Nanobody variants against a Streptomyces acyl carrier protein

The target is an acyl carrier protein from an unclassified Streptomyces.

Target sequence: MDTIDPTDSLAVVAAAIAGEVEIATAELDLDCPIRSIPGLESVKLLRAIAEIERVRSVAIPDDFLFEAETARELAGLIEGLPKESS

Starting nanobody, numbered sequentially along the chain: QVQLVESGGGLVQPGGRLRLSCAASGFTSGSIVIQWYRQSPGTERELVAAIDVRKGITDYGDSVKGRFTISRDNAKTTVYLEMNSLKPEDTATYYCSAFLDGRDYWGRGTQVTVSS

Predicted starting complex, target first:
């Protein structure tokens, strides 16, 4: 659990989403639509985004959730964000 | 330490209004999600509303959409749940919860009873 590299956007995104739907991170399909992930209700997505923002030290624009279809795509968008001062 | 104190519960007539408050302390601004859950005896907890405190983005349970509004004051110490058009089915203990640093924190709850 504590071996996730906080600078690896894909690992951080995957762990945050998998944690909310209570599956192992390795079981999460990174390439299916986020909105089709079983159990990922909108409040759980809010929580996952907050966790990603904390770990990556970024502010995720709301429209990224519309631009990215998959967890992999979301991670790619996040990688381009500037870090916030911590 | 994070502390959450709910208030504002009580007895109200059907169609009435109440405002619940969740006074939060021991956190700073950042990526925190404040949630209201409710639970009636014999049922599981049900999400009522949530707010991402920094972004102001909100979410609501289907049964309260259009009747309840979650908000925060700009001092960032209190989150509110405005409850309008209350129904007997809204009778429950309402809990404030905070998701911060990957952890959930819970208040003790406040009772809302909607009855004639």

All complexes here are computed models, and the binding outcomes drawn from them are predictions, not measurements.

Variant 1. Once S to Y at position 31 and K to H at position 55 are introduced, the nanobody is predicted to bind more tightly. In CDR1, S31 rests on target A50 and hydrogen bonds to target E53, whereas the larger Y31 lies against target E53 and R54 and hydrogen bonds to target E84. In CDR2, K55 forms salt bridges with target E53 and D62 and a hydrogen bond to the backbone of target I60. H55 gives up the backbone bond but hydrogen bonds to both acids and packs against E53. Either ring may improve the fit, and both mutations enter the running best.

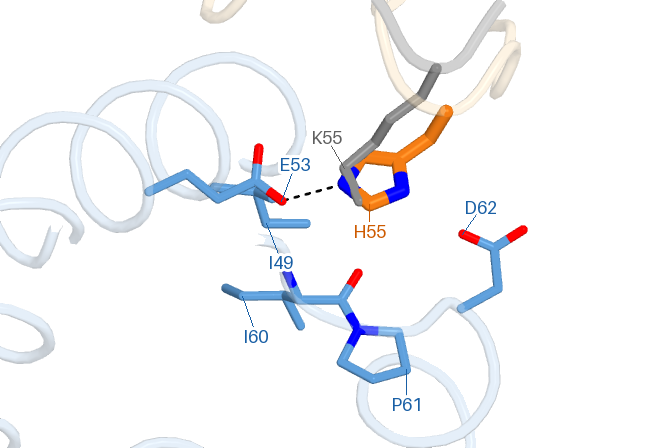
K to H at position 55, with the old side chain gray, the new one orange, and target residues including E53, I60 and D62 blue. The close-ups each come from a single predicted structure, whose polar contacts are dashed; the text goes by what most predictions agree on, which may be fewer bonds.

Variant 2. Placing H to E at position 55 and D to T at position 59 in CDR2 disfavors predicted binding. E55 loses the histidine's hydrogen bonds and brings a negative charge close to target E53. T59 trades a hydrogen bond to the backbone of target V43 for one to target S42, and touches both residues. Charge repulsion is the likelier cause, though the pair does not isolate it. Neither mutation is kept.

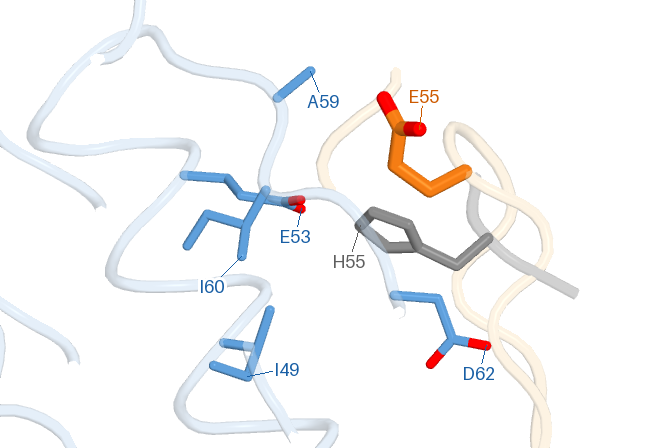
H to E at position 55, with target E53, I60 and D62.

Variant 3. D to L at position 52: a better predicted binder. In CDR2, D52 holds its negative charge near target E53, while leucine settles against L46, I49 and A50 on a target helix. The gain probably comes from both relieving repulsion and covering a hydrophobic patch. Binder D59 also gains a hydrogen bond to target S42, and binder R54 loses its salt bridge to target E53. L52 joins the running best.

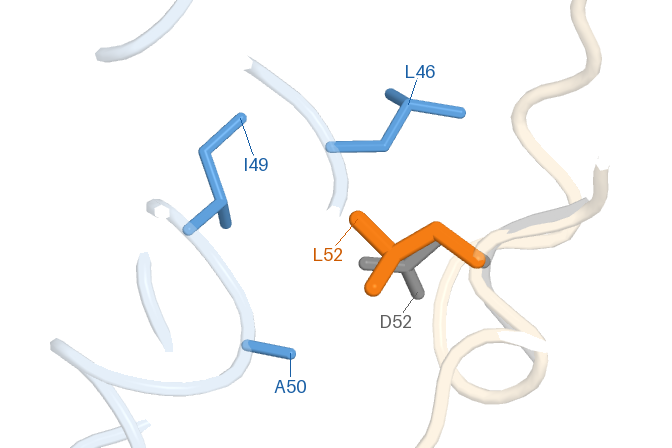
D to L at position 52, with target L46, I49 and A50.

Variant 4. With D to G at position 101, modeled binding becomes neither tighter nor weaker. D101 in CDR3 leans on target R54, and glycine only grazes target E51 and R54. The aspartate side chain seems to add little on balance. The running best is unchanged.

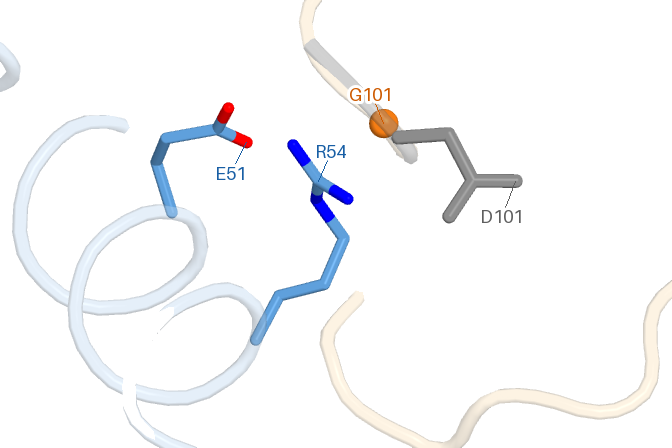
D to G at position 101, with target E51 and R54.

Variant 5. Q to Y at position 35 and H to W at position 55, in CDR1 and CDR2, are predicted to strongly disfavor binding. In the running best, Q35 hydrogen bonds to target R47, and H55 to target E53 and D62. The variant cannot be placed reliably on the target, so its contacts are unknown. Bulky rings may fit poorly at one or both polar sites. Both are dropped.

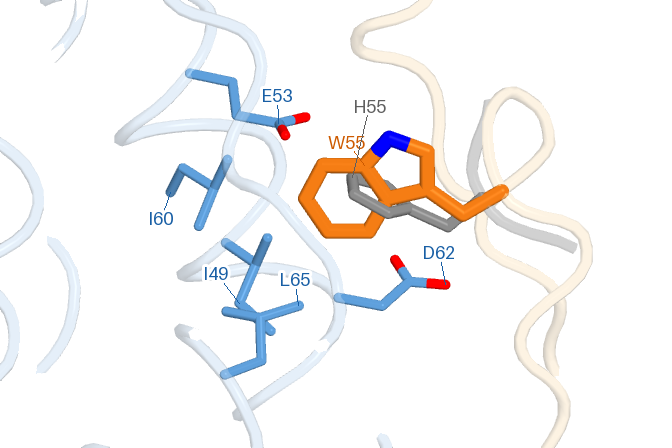
H to W at position 55, with the variant overlaid on the earlier design's pose beside target I49, E53 and D62.

Variant 6. L to T at position 52 and F to Y at position 99: a much worse binder in the model. The shorter, more polar threonine keeps target L46 but loses I49 and A50. In CDR3, Y99 lies against target R47 just as phenylalanine does. Binder V33, H55 and G102 also lose contacts with target L46, D62 and E51, respectively. Poorer coverage of the hydrophobic patch is the likelier explanation, and the running best stands.

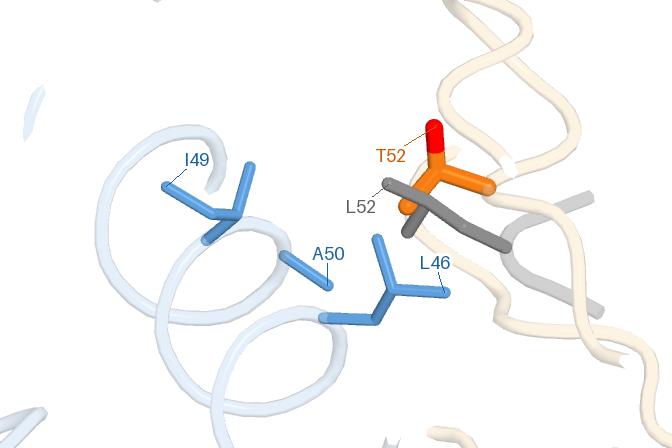
L to T at position 52, with target L46, I49 and A50.

Variant 7. Once L to I at position 52 is introduced, predicted binding becomes much weaker. Isoleucine reaches target L46 and I49 but no longer packs against A50, and binder V33 loses target L46. The penalty is large for so few changes, suggesting that shape matters as well as hydrophobicity: isoleucine, like threonine, branches next to the backbone. Leucine stays.

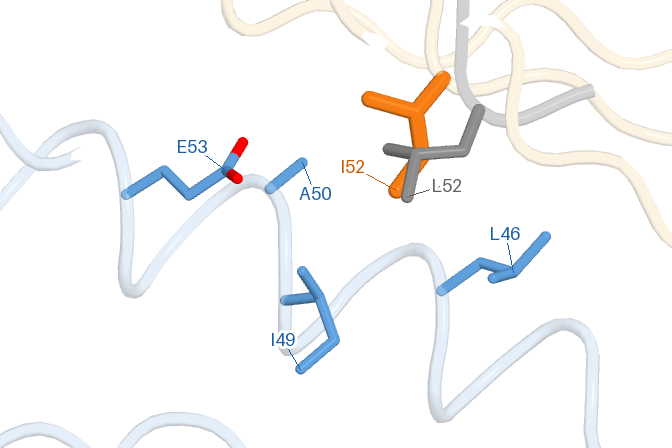
L to I at position 52, with target L46, I49, A50 and E53.

Variant 8. G to I at position 30 and I to S at position 32, within CDR1, favor predicted binding. G30 has no stable contact and I30 only brushes target E53 and E84, while position 32 skims target A50 before and after. The clearer change is at binder R54, which now packs against target E53, regains that salt bridge and hydrogen bonds to the backbone of target V58. Binder D59 loses its packing against target S42. The benefit may be indirect, through loop shape. Both mutations are carried forward.

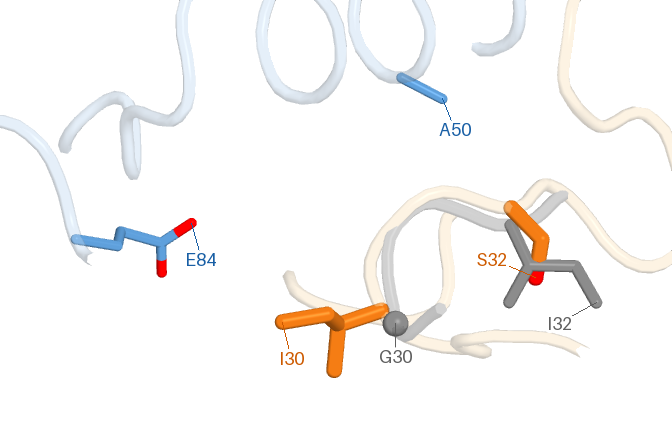
G to I at position 30 and I to S at position 32, with target A50 and E84.

Variant 9. Y to S at position 31 and S to V at position 32: essentially no change in predicted binding. S31 replaces the tyrosine's contacts with a hydrogen bond to target E53, and V32 stays at the edge of target A50. New packing of binder Q35, H55 and D59 against target V43, L65 and S42, respectively, may compensate. Tyrosine appears dispensable in this setting, but the running best retains Y31 and S32.

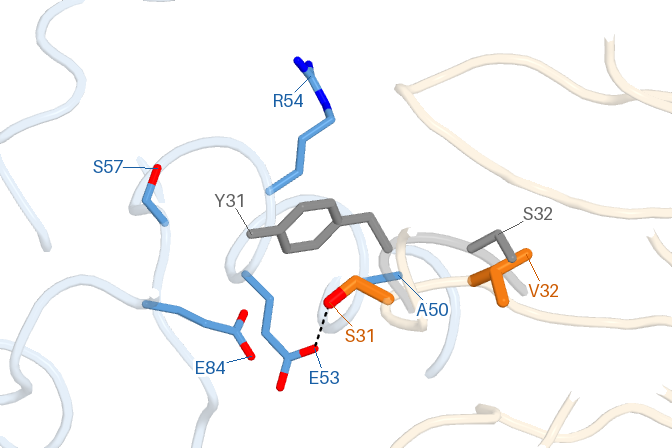
Y to S at position 31 and S to V at position 32, with target A50, E53, R54 and E84.

Variant 10. With Y to W at position 31 and S to M at position 32, the modeled nanobody becomes a far weaker binder. W31 holds none of the tyrosine's contacts, and M32 still only grazes target A50. Binder L52 loses target L46, and binder R54 loses target E53, so the added bulk may disturb neighboring CDR2. Neither is kept.

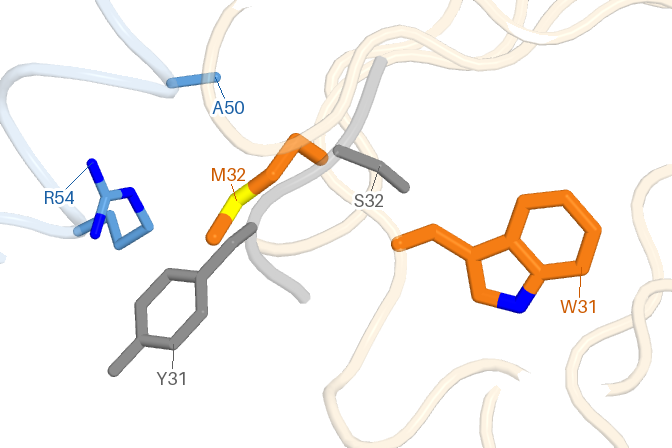
Y to W at position 31 and S to M at position 32, with the old binder overlaid on the new pose beside target A50 and R54.

Variant 11. Y to D at position 31 and L to P at position 52 strongly disfavor computed binding. D31 still touches target R54 but loses the bond to target E84 and sets an acid beside target E53. P52 covers only L46 of the target patch, and binder V33 loses target L46 and R47. Repulsion and lost packing plausibly outweigh new contacts, which include a hydrogen bond from binder Y37 to target R47. The running best stands.

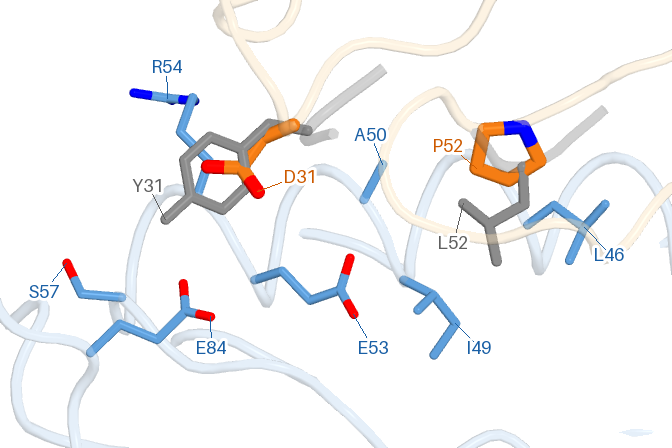
Y to D at position 31 and L to P at position 52, with target L46, I49, A50, E53 and R54.

Variant 12. R to K at position 54 and G to F at position 102: a much worse predicted binder. In CDR2, lysine preserves the arginine's contacts with target V58, A59 and E84 but loses target E53, perhaps because its single amine spans two acids less readily than a broad guanidinium group. In CDR3, G102 hardly meets target E51, whereas F102 packs against it and adds a backbone hydrogen bond. Binder D101 also bonds to that acid through its backbone, bringing like charges together. The two effects cannot be separated, and both mutations are dropped.

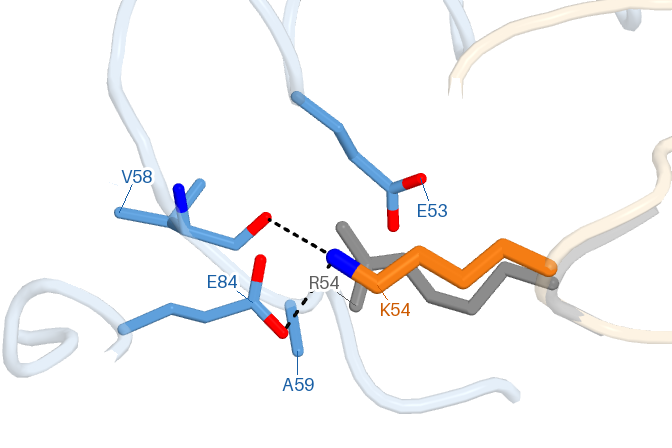
R to K at binder position 54, with target E53, V58, A59 and E84.

Variant 13. Once F to Y at position 99 is introduced alone, predicted binding is neither tighter nor weaker. The ring stays on target R47 and gains a hydrogen bond to target E20, which may merely repay the cost of taking a hydroxyl out of water. Although the background differs, this points to T52 as the main problem in variant 6. F99 stays.

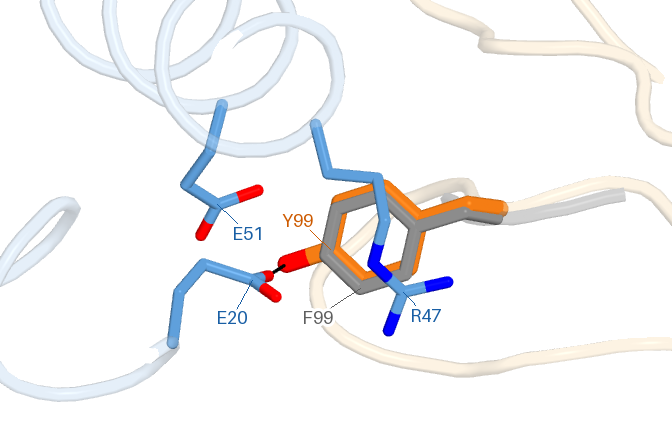
F to Y at position 99, with target E20, R47 and E51.

Variant 14. L to F at position 100 and G to I at position 102, within CDR3, are predicted to favor binding. Two glancing contacts become proper packing, F100 against target R54 and I102 against target E51. The carbon stems of these charged residues probably offer useful nonpolar surface, even though binder D101 now sits near the like charge of target E51. Both mutations join the running best.

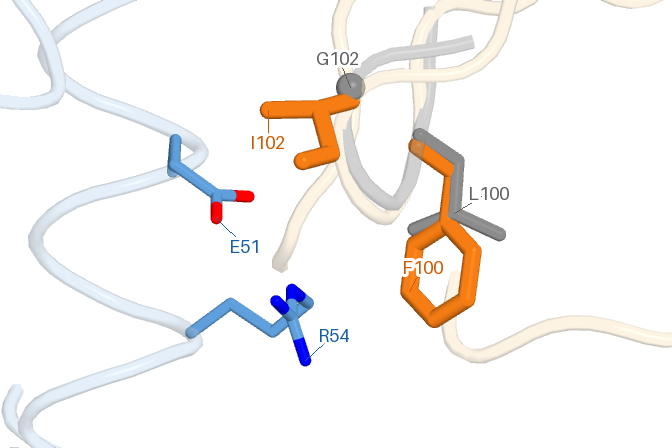
L to F at position 100 and G to I at position 102, with target E51 and R54.

Variant 15. S to V at position 32 and H to E at position 55: a far worse binder by prediction. V32 loses the faint contact with target A50. E55 again replaces hydrogen bonds to target E53 and D62 with a like charge near E53, and binder R54 loses its hold on that acid. Since V32 is tolerated in variant 9, glutamate is the likelier cause. Neither is kept.

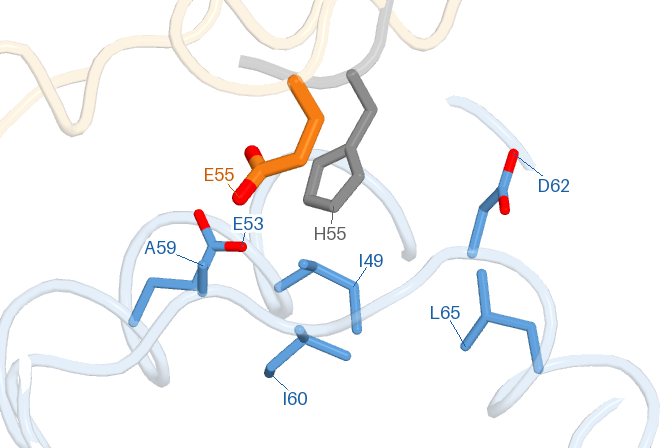
H to E at position 55, with target I49, E53, D62 and L65.

Variant 16. With F to V at position 100, computed binding stays about the same. The smaller valine gives up the packing against target R54 and finds no lasting replacement. This suggests that I102 supplies more of the gain in variant 14. The running best keeps F100.

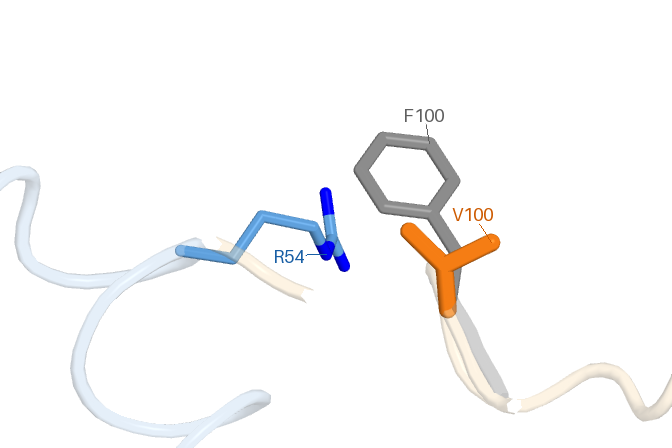
F to V at position 100, with target R54.

Variant 17. S to R at position 32 and Q to R at position 35, within CDR1, strongly disfavor predicted binding. Beforehand, S32 skims target A50 and Q35 hydrogen bonds to target R47. The variant yields no dependable pose, so crowding, or repulsion between binder R35 and target R47, remains conjecture. Both mutations are dropped.

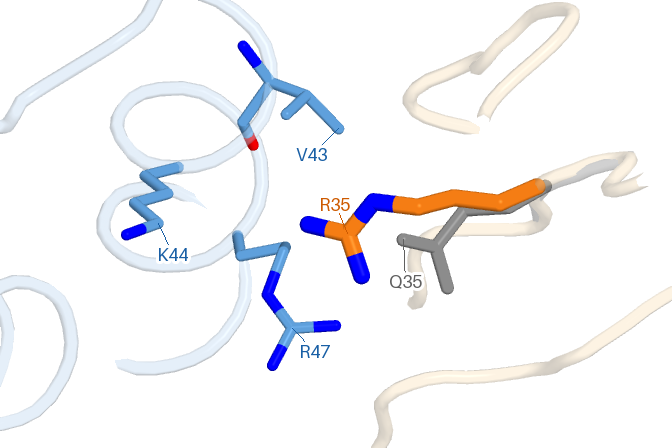
Q to R at position 35, with the variant overlaid on the earlier design's pose beside target V43, K44 and R47.

Variant 18. L to D at position 52 and H to M at position 55: a much worse modeled binder. D52 gives up the hydrophobic patch and returns a negative charge beside target E53. M55 lacks the histidine's hydrogen bonds and only brushes target I49, I60 and D62. Binder Y31 and R54 also lose their bonds to target E84. Both mutations may contribute, and the running best is unchanged.

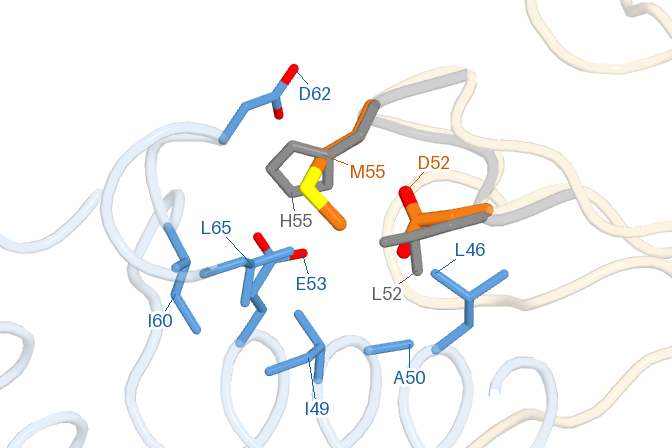
L to D at position 52 and H to M at position 55, with target L46, I49, E53 and D62.

Variant 19. Once I to K at position 30 and R to W at position 54 are introduced, the nanobody is expected to bind more weakly. K30 loses the isoleucine's faint contacts with target E53 and E84. W54 still rests on target A59 but cannot form the arginine's salt bridges to those two acids, probably the larger loss. Neither is kept.

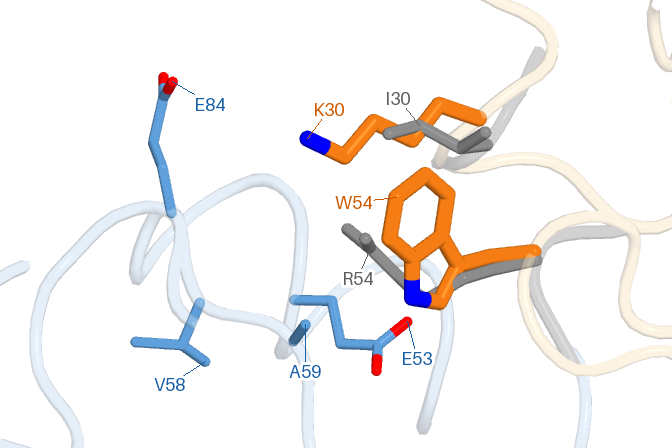
I to K at position 30 and R to W at position 54, with target E53, V58, A59 and E84.

The best design overall is variant 14, predicted to bind far better than the start and with a confidently modeled interface. Its new residues are I30, Y31, S32, L52, H55, F100 and I102.

Final sequence: QVQLVESGGGLVQPGGRLRLSCAASGFTSIYSVIQWYRQSPGTERELVAAILVRHGITDYGDSVKGRFTISRDNAKTTVYLEMNSLKPEDTATYYCSAFFDIRDYWGRGTQVTVSS

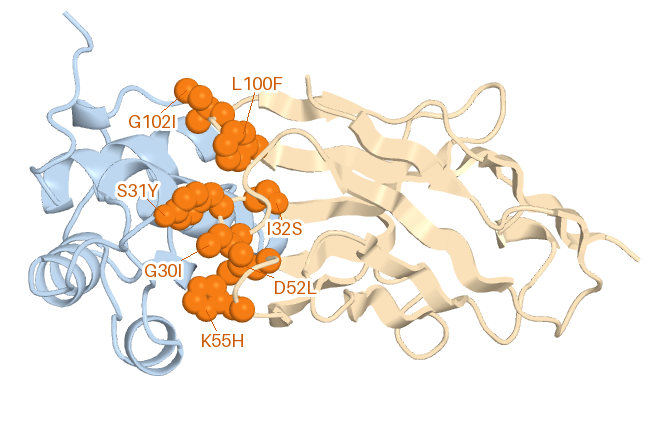
The final complex, with the target pale blue, the binder pale orange and side chains that differ from the start as orange spheres.

Against this target, the predictions most clearly favor leucine at binder position 52, covering target L46, I49 and A50. Even isoleucine is a poor substitute. For the adjoining acids, they favor positive or hydrogen-bonding side chains: binder R54 between target E53 and E84, and binder H55 between target E53 and D62. Position 31 accepts tyrosine or, alongside V32, serine. I30 with S32 helps as a pair despite little direct contact.

In CDR3, the models favor an aromatic ring at position 99 against target R47, with phenylalanine and tyrosine about equal, and probably isoleucine at 102 against target E51. Positions 100 and 101 each tolerate a smaller residue. The rest of the modeled interface places binder V33, Q35 and D104 around target R47, binder V33 and I57 on target L46, and binder L47 and D59 at target V43, though none of these is tested alone.

The predictions argue against acids at binder positions 31, 52 and 55, all close to target E53, and against anything that uncovers the hydrophobic patch. On the weaker evidence of paired mutations, they also discourage replacing binder R54 or adding bulk at positions 31, 32, 35 and 55.